# Substitutions in a nanobody against a small CPxCG-related zinc finger protein

The target was a small CPxCG-related zinc finger protein from bacterium BMS3Bbin02, possibly one domain of it. Its site was largely helical, with nonpolar side chains flanked by charged ones and a neighbouring strand and loop.

Target sequence: MRCPYCDESGPRPEMHGHLTDDHPDKVVTETSWGRRFMELQCPECDESHRTEVKPRNTDPTFLEEHYRAIRLVAFDMFLYHWQDHHDQETKNE

Starting nanobody: QVQLQESGGGLVQAGGSLRLSCAASGILSRILFMAWYRQTPGKQRERIAIIYSYGRTEYVDSVKGRFTISRDDAKNTMYLQMNSLIPEDTAVYYCNLLLFEGNYLDEFWGRGTQVTVSS

In silico complex, binder last:
């Protein structure tokens, strides 16, 4: 699996960690009326996904304490799209 | 509906070793990380070790080189191998899990297990 943003490559677990740690700016987060959203745009197609991230409880600091977890979710979801649409073509044929 | 159960705590002499286990049960969809925390009386709970879904581990300096976190994915069980124990390691140890399901970040905690290190 290749990184869409740099020359790194590796198996999915390593790519997931690489994206989370080395490309944090690719996940755009927004707070609107107390609701947290994350958005990630595919660099190779027009797909863009905006997803609400909801805390388990009403603690206002819960999502702040878990910034890395938000990026982990965003990149895990993105890697399903990436693998299925941009990295998978040689596997299918 | 996730439940976490710690085991392996107890009394041990300084310089000794213990292995803690945390068994996770319930619907475990997308685990983001599992972690060990500890708490001494009158102090805030401290995260001492974490293992991410992608396999990376991190430790606080006070346990680095002595403690090792690991997972058995087939058993949905996390371990903490604690070596070269010192009295300052005496605490209640908690298992922690964070997952993402139905657009929720859900955090779960075990009940804790006491570790006591005697001199």
């Amino acid at each position: 699996m290749r990184c869409p943003y740099c020359d790194e490559s590796g198996p999915r677990p390593e790519m997931h960690g690489h994206l989370t740690d080395d490309h944090p700016d690719k996940v755009v987060t927004e707070t609107s009326w107390g609701r947290r959203f994350m958005e990630l745009q595919c660099p190779e197609c027009d797909e863009s996904h905006r997803t609400e991230v909801k805390p388990r409880n009403t603690d206002p600091t819960f999502l702040e304490e878990h910034y890395r977890a938000i990026r982990l979710v965003a990149f895990d979801m993105f890697l399903y799209h990436w693998q299925d649409h941009h990295d998978q073509e040689t596997k299918n044929e | 509906q996730v439940q976490l159960q710690e085991s392996g705590g107890g009394l041990v002499q300084a310089g000794g070793s213990l292995r803690l286990s945390c068994a996770a049960s319930g619907i475990l969809s997308r685990i983001l990380f599992m972690a060990w925390y500890r708490q001494t009386p009158g102090k805030q709970r401290e995260r001492i070790a974490i293992i991410y879904s992608y396999g990376r581990t991190e430790y606080v300096d006070s346990v680095k080189g002595r403690f090792t976190i690991s997972r058995d994915d087939a058993k949905n069980t996390m371990y903490l191998q604690m070596n070269s124990l010192i009295p300052e390691d005496t605490a209640v140890y908690y298992c922690n899990l964070l997952l993402f399901e139905g657009n929720y970040l859900d955090e779960f905690w075990g009940r804790g297990t006491q570790v006591t290190v005697s001199s």

Numbering runs sequentially along each chain, not by an antibody scheme. All structures and outcomes here were computed rather than measured. Each step modified the running best, initially the starting nanobody, and substitutions always refer to the binder.

## Step 1: R30K and L32K

In CDR1, R30 formed a salt bridge with target D76, and L32 packed against target L72 and V73. All told, the R30K/L32K variant was predicted to bind far more weakly. No reliable pose emerged. Lysine at 32 may have brought charge onto a nonpolar patch, although neither substitution was tested alone.

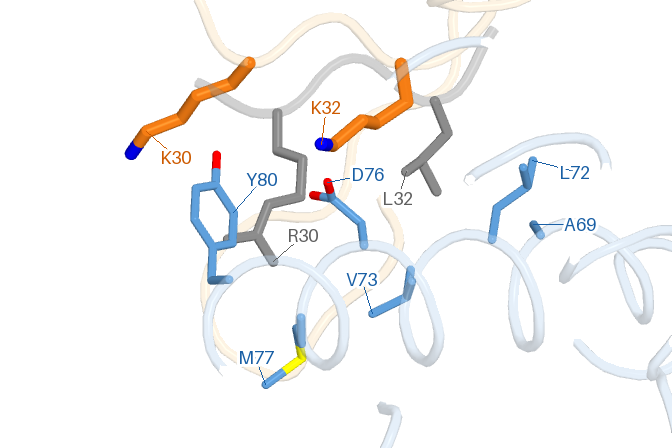
R30K and L32K overlaid on the earlier pose near target L72, V73 and D76, with old side chains gray, new ones orange and target residues blue. The close-ups each come from a single predicted structure, whose polar contacts are dashed; the discussion ignores those that don't recur across predictions.

## Step 2: F100I, N103F and Y104H

In CDR3, F100 lay against target V53 and V73, N103 made a backbone hydrogen bond with target K54, and Y104 touched target K54 and P55. This variant behaved as a compromised binder in the prediction. Its placement was uncertain, but shrinking two aromatic side chains may have cost packing.

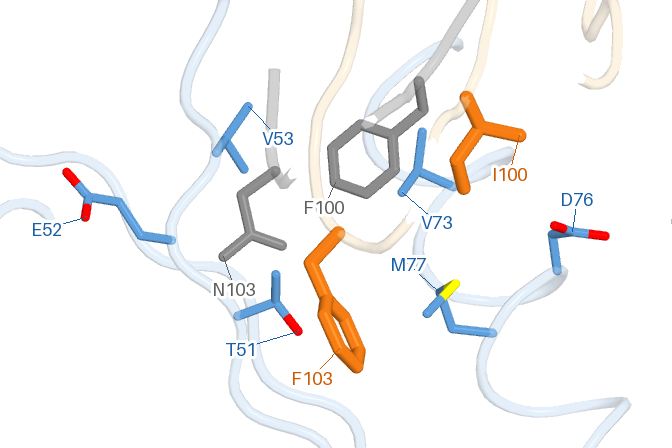
N103F and F100I near target T51, V53 and V73.

## Step 3: L98F and L105A

Both leucines lay in CDR3. L98 grazed target F62, H66 and A69, while L105 packed on target V53, F62 and A69 and made backbone hydrogen bonds with target K54 and R56. The L98F/L105A form was predicted to grip less tightly. It had no dependable pose; alanine perhaps left nonpolar surface uncovered.

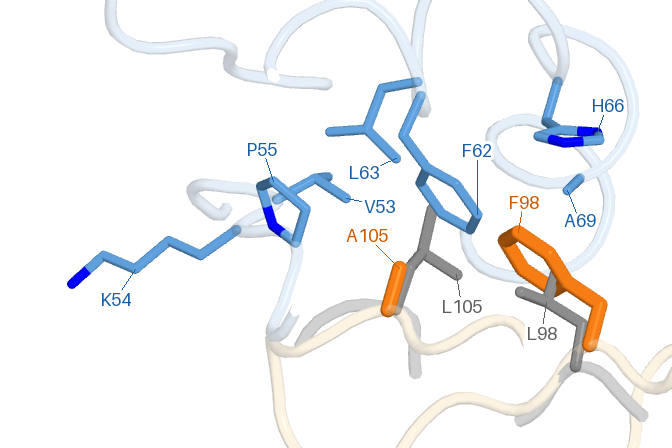
L105A and L98F near target V53, F62, H66 and A69.

## Step 4: N103F and L105W

These substitutions replaced both residues whose backbones bonded to target K54. The modelled complex was likely looser than with the running best. Its geometry remained unresolved, though tryptophan may have been too bulky at 105.

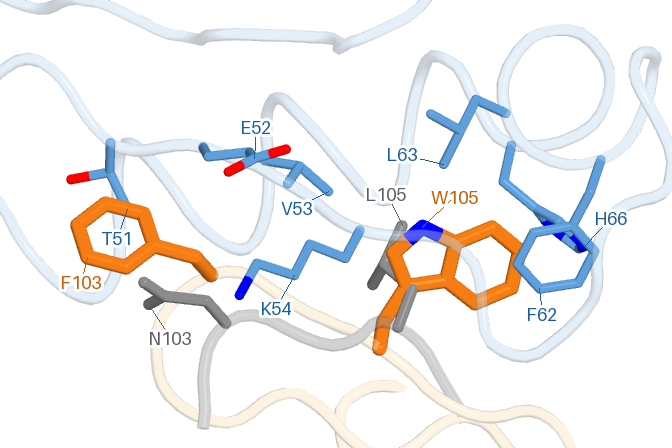
L105W and N103F overlaid on the earlier pose near target V53, K54 and F62.

## Step 5: L32D, L98V and L105Y

L32 and L105 covered nonpolar target residues, including V73 and F62 respectively, while L98 made only glancing contact. With these substitutions, the binder was expected to bind worse. It could not be placed confidently. Burying aspartate's charge or tyrosine's hydroxyl could have been costly.

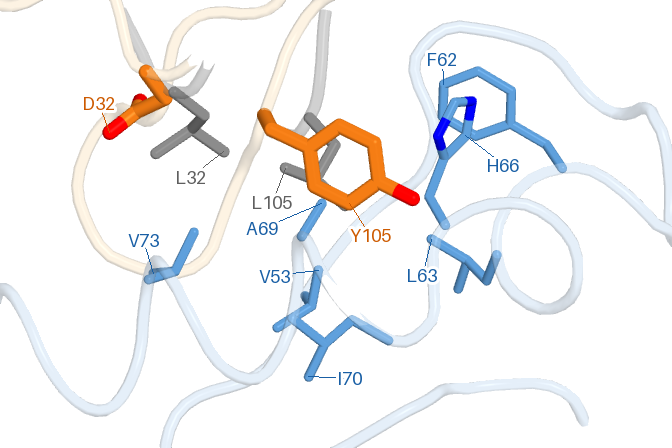
L105Y and L32D overlaid on the earlier pose near target F62, A69 and V73.

## Step 6: Y54K and L98R

Y54 in CDR2 packed against target P13, H16, G17 and L72 and hydrogen-bonded to target R68; L98 sat near target F62. Against the running best, predicted binding was far worse. No trustworthy pose resulted. Both substitutions put charge where uncharged side chains had met the target, a plausible penalty.

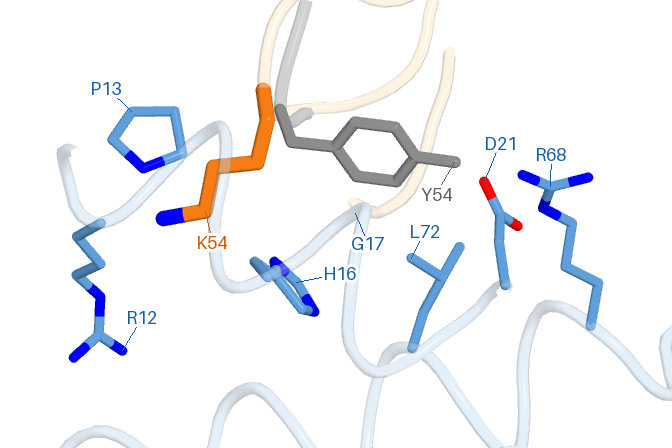
Y54K overlaid on the earlier pose near target H16, G17, R68 and L72.

## Step 7: F33E and L105F

F33 in CDR1 brushed target H66, and L105 rested on target V53, F62 and A69. All told, the F33E/L105F variant was predicted to bind more strongly, and it became the running best.

E33 hydrogen-bonded to target H66. F105 kept the backbone bonds and packed on target V53, F62, I70 and V73, suggesting that a flat, nonpolar ring filled this patch better. Binder Y54 also shifted onto target T20 and D21, hydrogen-bonding to the latter. The two substitutions' contributions could not be separated.

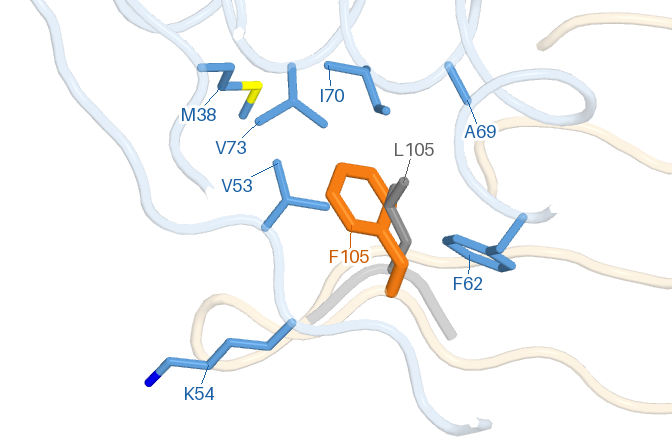
L105F near target V53, F62, I70 and V73.

## Step 8: R30N and S53A

R30 paired with target D76, while S53 in CDR2 scarcely reached target L72. Variant R30N/S53A behaved as a severely compromised binder in the prediction. Its pose was uncertain, but short, neutral asparagine could not have preserved the salt bridge, a likely contributor.

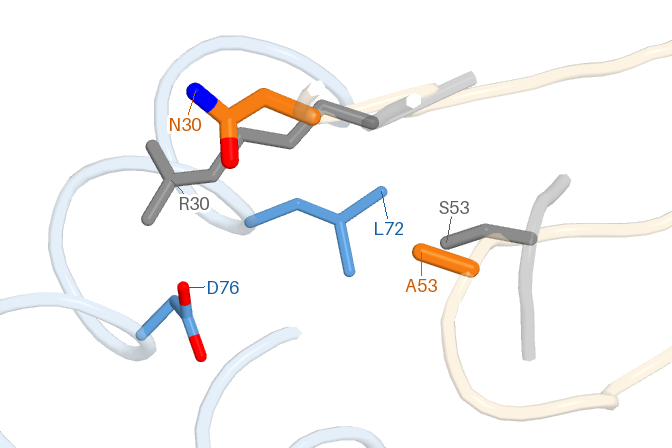
R30N and S53A near target L72 and D76.

## Step 9: Y52F and L98V

Y52 in CDR2 packed on target R68, and L98 now packed on target F62 and H66. The Y52F/L98V form was predicted to grip about as tightly, and was not kept. Both new residues retained those contacts, so the hydroxyl at 52 and the longer chain at 98 appeared dispensable.

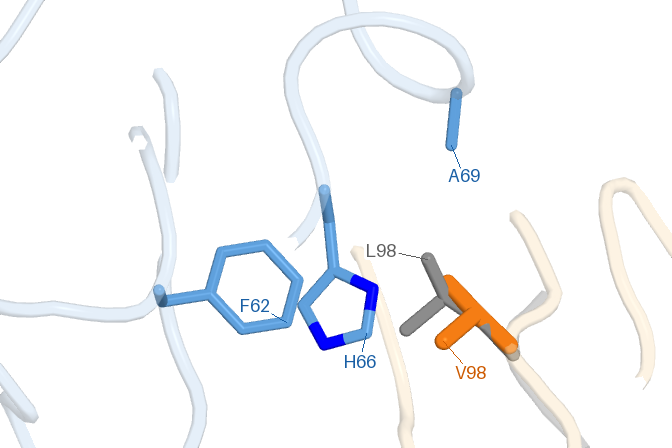
L98V near target F62, H66 and A69.

## Step 10: E33F, E101D and F105L

E33 bonded to target H66, F105 filled the nonpolar patch, and E101 in CDR3 had no lasting contact. The modelled complex was likely much looser than with the running best.

F33 packed on target H66 and A69 without the hydrogen bond, and L105 missed target V53 and V73. D101 gained a salt bridge with target R56, which apparently could not offset undoing step 7.

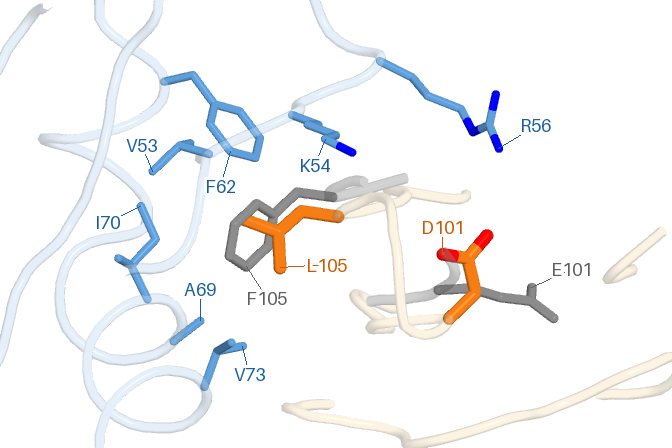
F105L and E101D near target V53, R56, F62 and V73.

## Step 11: L32I and F105Y

L32 touched target A69 and V73, and F105 touched target V53, F62, I70 and V73. With L32I and F105Y, the binder was expected to bind worse. I32 kept its contacts, whereas Y105 lost target F62 and the backbone bond to target R56. The added hydroxyl probably suited these nonpolar surroundings poorly.

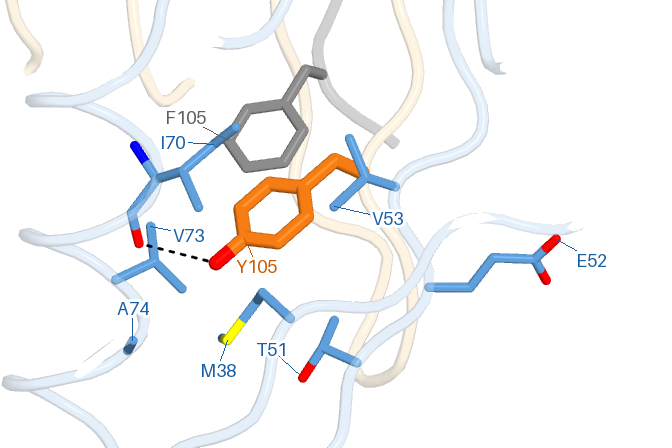
F105Y near target V53, I70 and V73.

## Step 12: Y54L and R56K

Y54 packed on target G17, T20, D21, R68 and L72, hydrogen-bonding to D21 and R68. Binder R56 in CDR2 formed a salt bridge with target D21. Predicted binding roughly matched the running best, which stayed in place.

K56 preserved the bridge, while L54 touched only target H16 and L72. Binder E58 lost its bridge to target R68, but new contacts, including a hydrogen bond from framework Y37 to target E65, may have compensated.

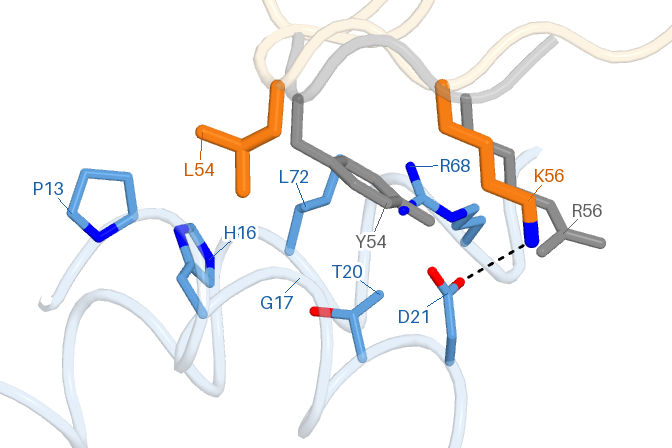
Y54L and R56K near target H16, D21, R68 and L72.

## Step 13: R56Q and N103E

Binder R56 paired with target D21 despite lying near the like-charged target R68, and N103 skimmed target T51, E52 and K54. All told, the R56Q/N103E variant was predicted to bind far more weakly. No convincing pose was found. Unlike lysine, glutamine removed the positive charge at 56, and E103 may also have repelled target E52.

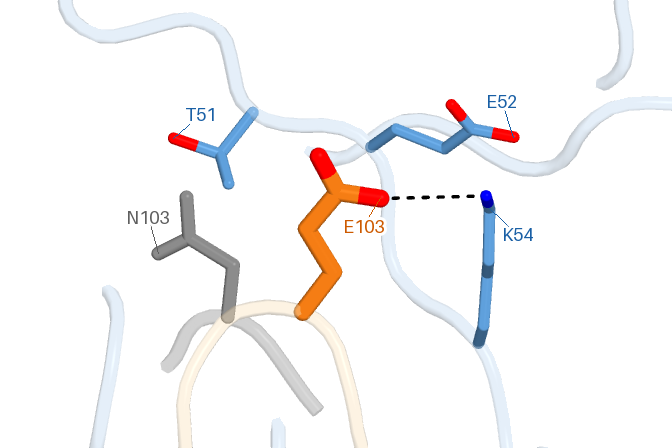
N103E near target T51, E52 and K54.

## Step 14: N103K, Y104E and D106H

Y104 packed on target K54, while N103 and D106 only grazed the target, the latter at its R56. This variant behaved as an improved binder in the prediction and became the running best.

E104 still packed on target K54, K103 hardly touched it, and H106 made no steady contact. F105 lost its backbone bond to target R56. These contacts did not explain the gain.

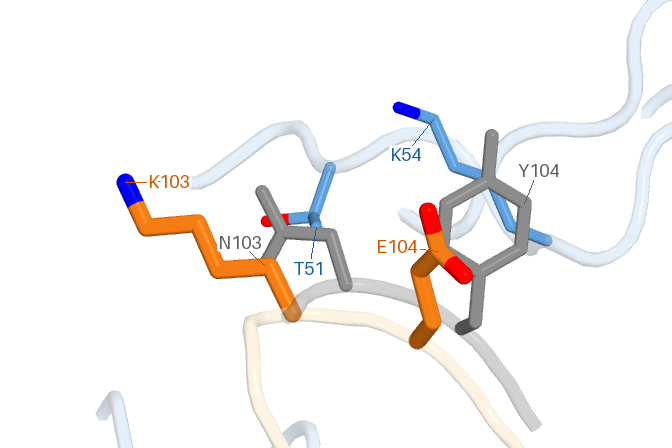
Y104E and N103K near target T51 and K54.

## Step 15: E33K and K103W

E33 hydrogen-bonded to target H66, and K103 lay loosely beside target K54. The E33K/K103W form was predicted to grip more tightly and was carried forward.

K33 both bonded to and packed on target H66. Histidine can donate or accept hydrogen bonds, which may explain why either charge served. W103 reached target T51 and M77, plausibly adding buried surface, although its effect was not isolated. Binder Y54 lost contact with target R68.

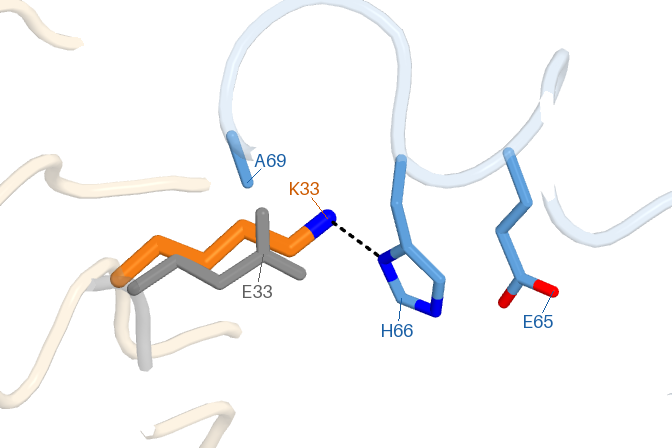
E33K near target E65, H66 and A69.

## Step 16: Y54I and E107M

Y54 covered target G17, T20, D21 and L72, while E107 in CDR3 lay near the like-charged target E65. The modelled complex was likely much looser than with the running best. Its pose was unreliable. Since leucine had been tolerated at 54 alongside R56K, losing the ring was an incomplete explanation; isoleucine's branching or E107M may have mattered.

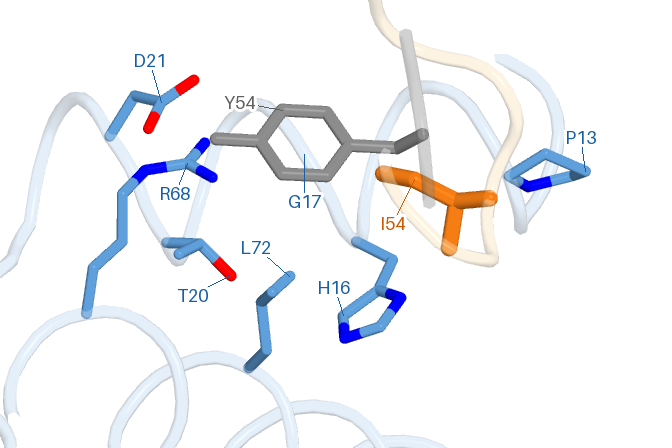
Y54I near target G17, T20, D21 and L72.

## Step 17: F100Y and F105L

F100 packed on target V73, and F105 spanned the nonpolar patch and bonded to the backbone of target K54. With F100Y and F105L, the binder was expected to bind far worse.

Y100 gained a hydrogen bond to target D76, but L105 touched only target A69 and lost the backbone bond. As in step 10, a new polar contact apparently failed to make up for losing the ring at 105.

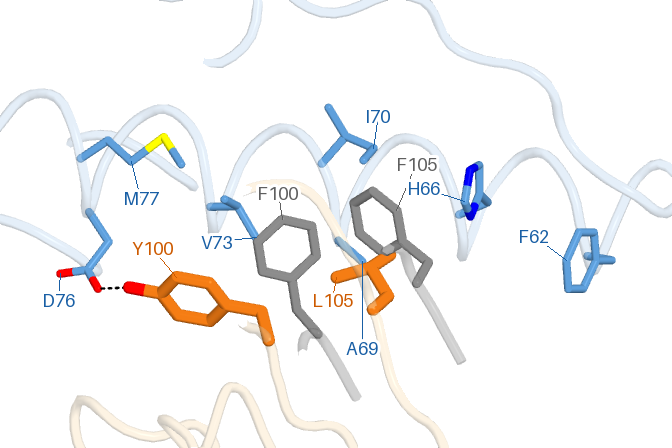
F105L and F100Y near target F62, A69, V73 and D76.

## The resulting design

The overall best came from step 15 and differed from the start by F33K, N103W, Y104E, L105F and D106H. Its predicted binding was far better than the starting nanobody's, with a confidently modelled interface.

Final sequence: QVQLQESGGGLVQAGGSLRLSCAASGILSRILKMAWYRQTPGKQRERIAIIYSYGRTEYVDSVKGRFTISRDDAKNTMYLQMNSLIPEDTAVYYCNLLLFEGWEFHEFWGRGTQVTVSS

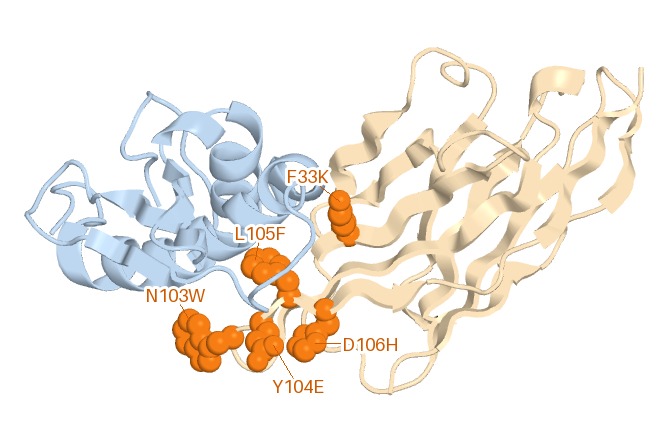
The final complex, with the target pale blue, the binder pale orange and side chains that differ from the start shown as orange spheres.

## What this target wants from a binder

The predictions favored a nonpolar centre: phenylalanine at binder position 105 against target V53, F62, I70 and V73, with its backbone bonded to target K54. Binder L32 and F100 also covered target V73, and W103 extended the packing to target T51 and M77.

Around this centre, they favored arginine at 30 for target D76, a positive residue at 56 for target D21, and a long hydrogen-bonding side chain at 33 for target H66. Binder Y54 covered the target helix around G17 and D21, and binder Y52 and E58 met target R68.

They disfavored variants with charge at 32, lysine or isoleucine at 54, neutral residues at 30 or 56, or a smaller, bulkier or more polar side chain than phenylalanine at 105. Because substitutions were always made in combination, each of these preferences remains an inference.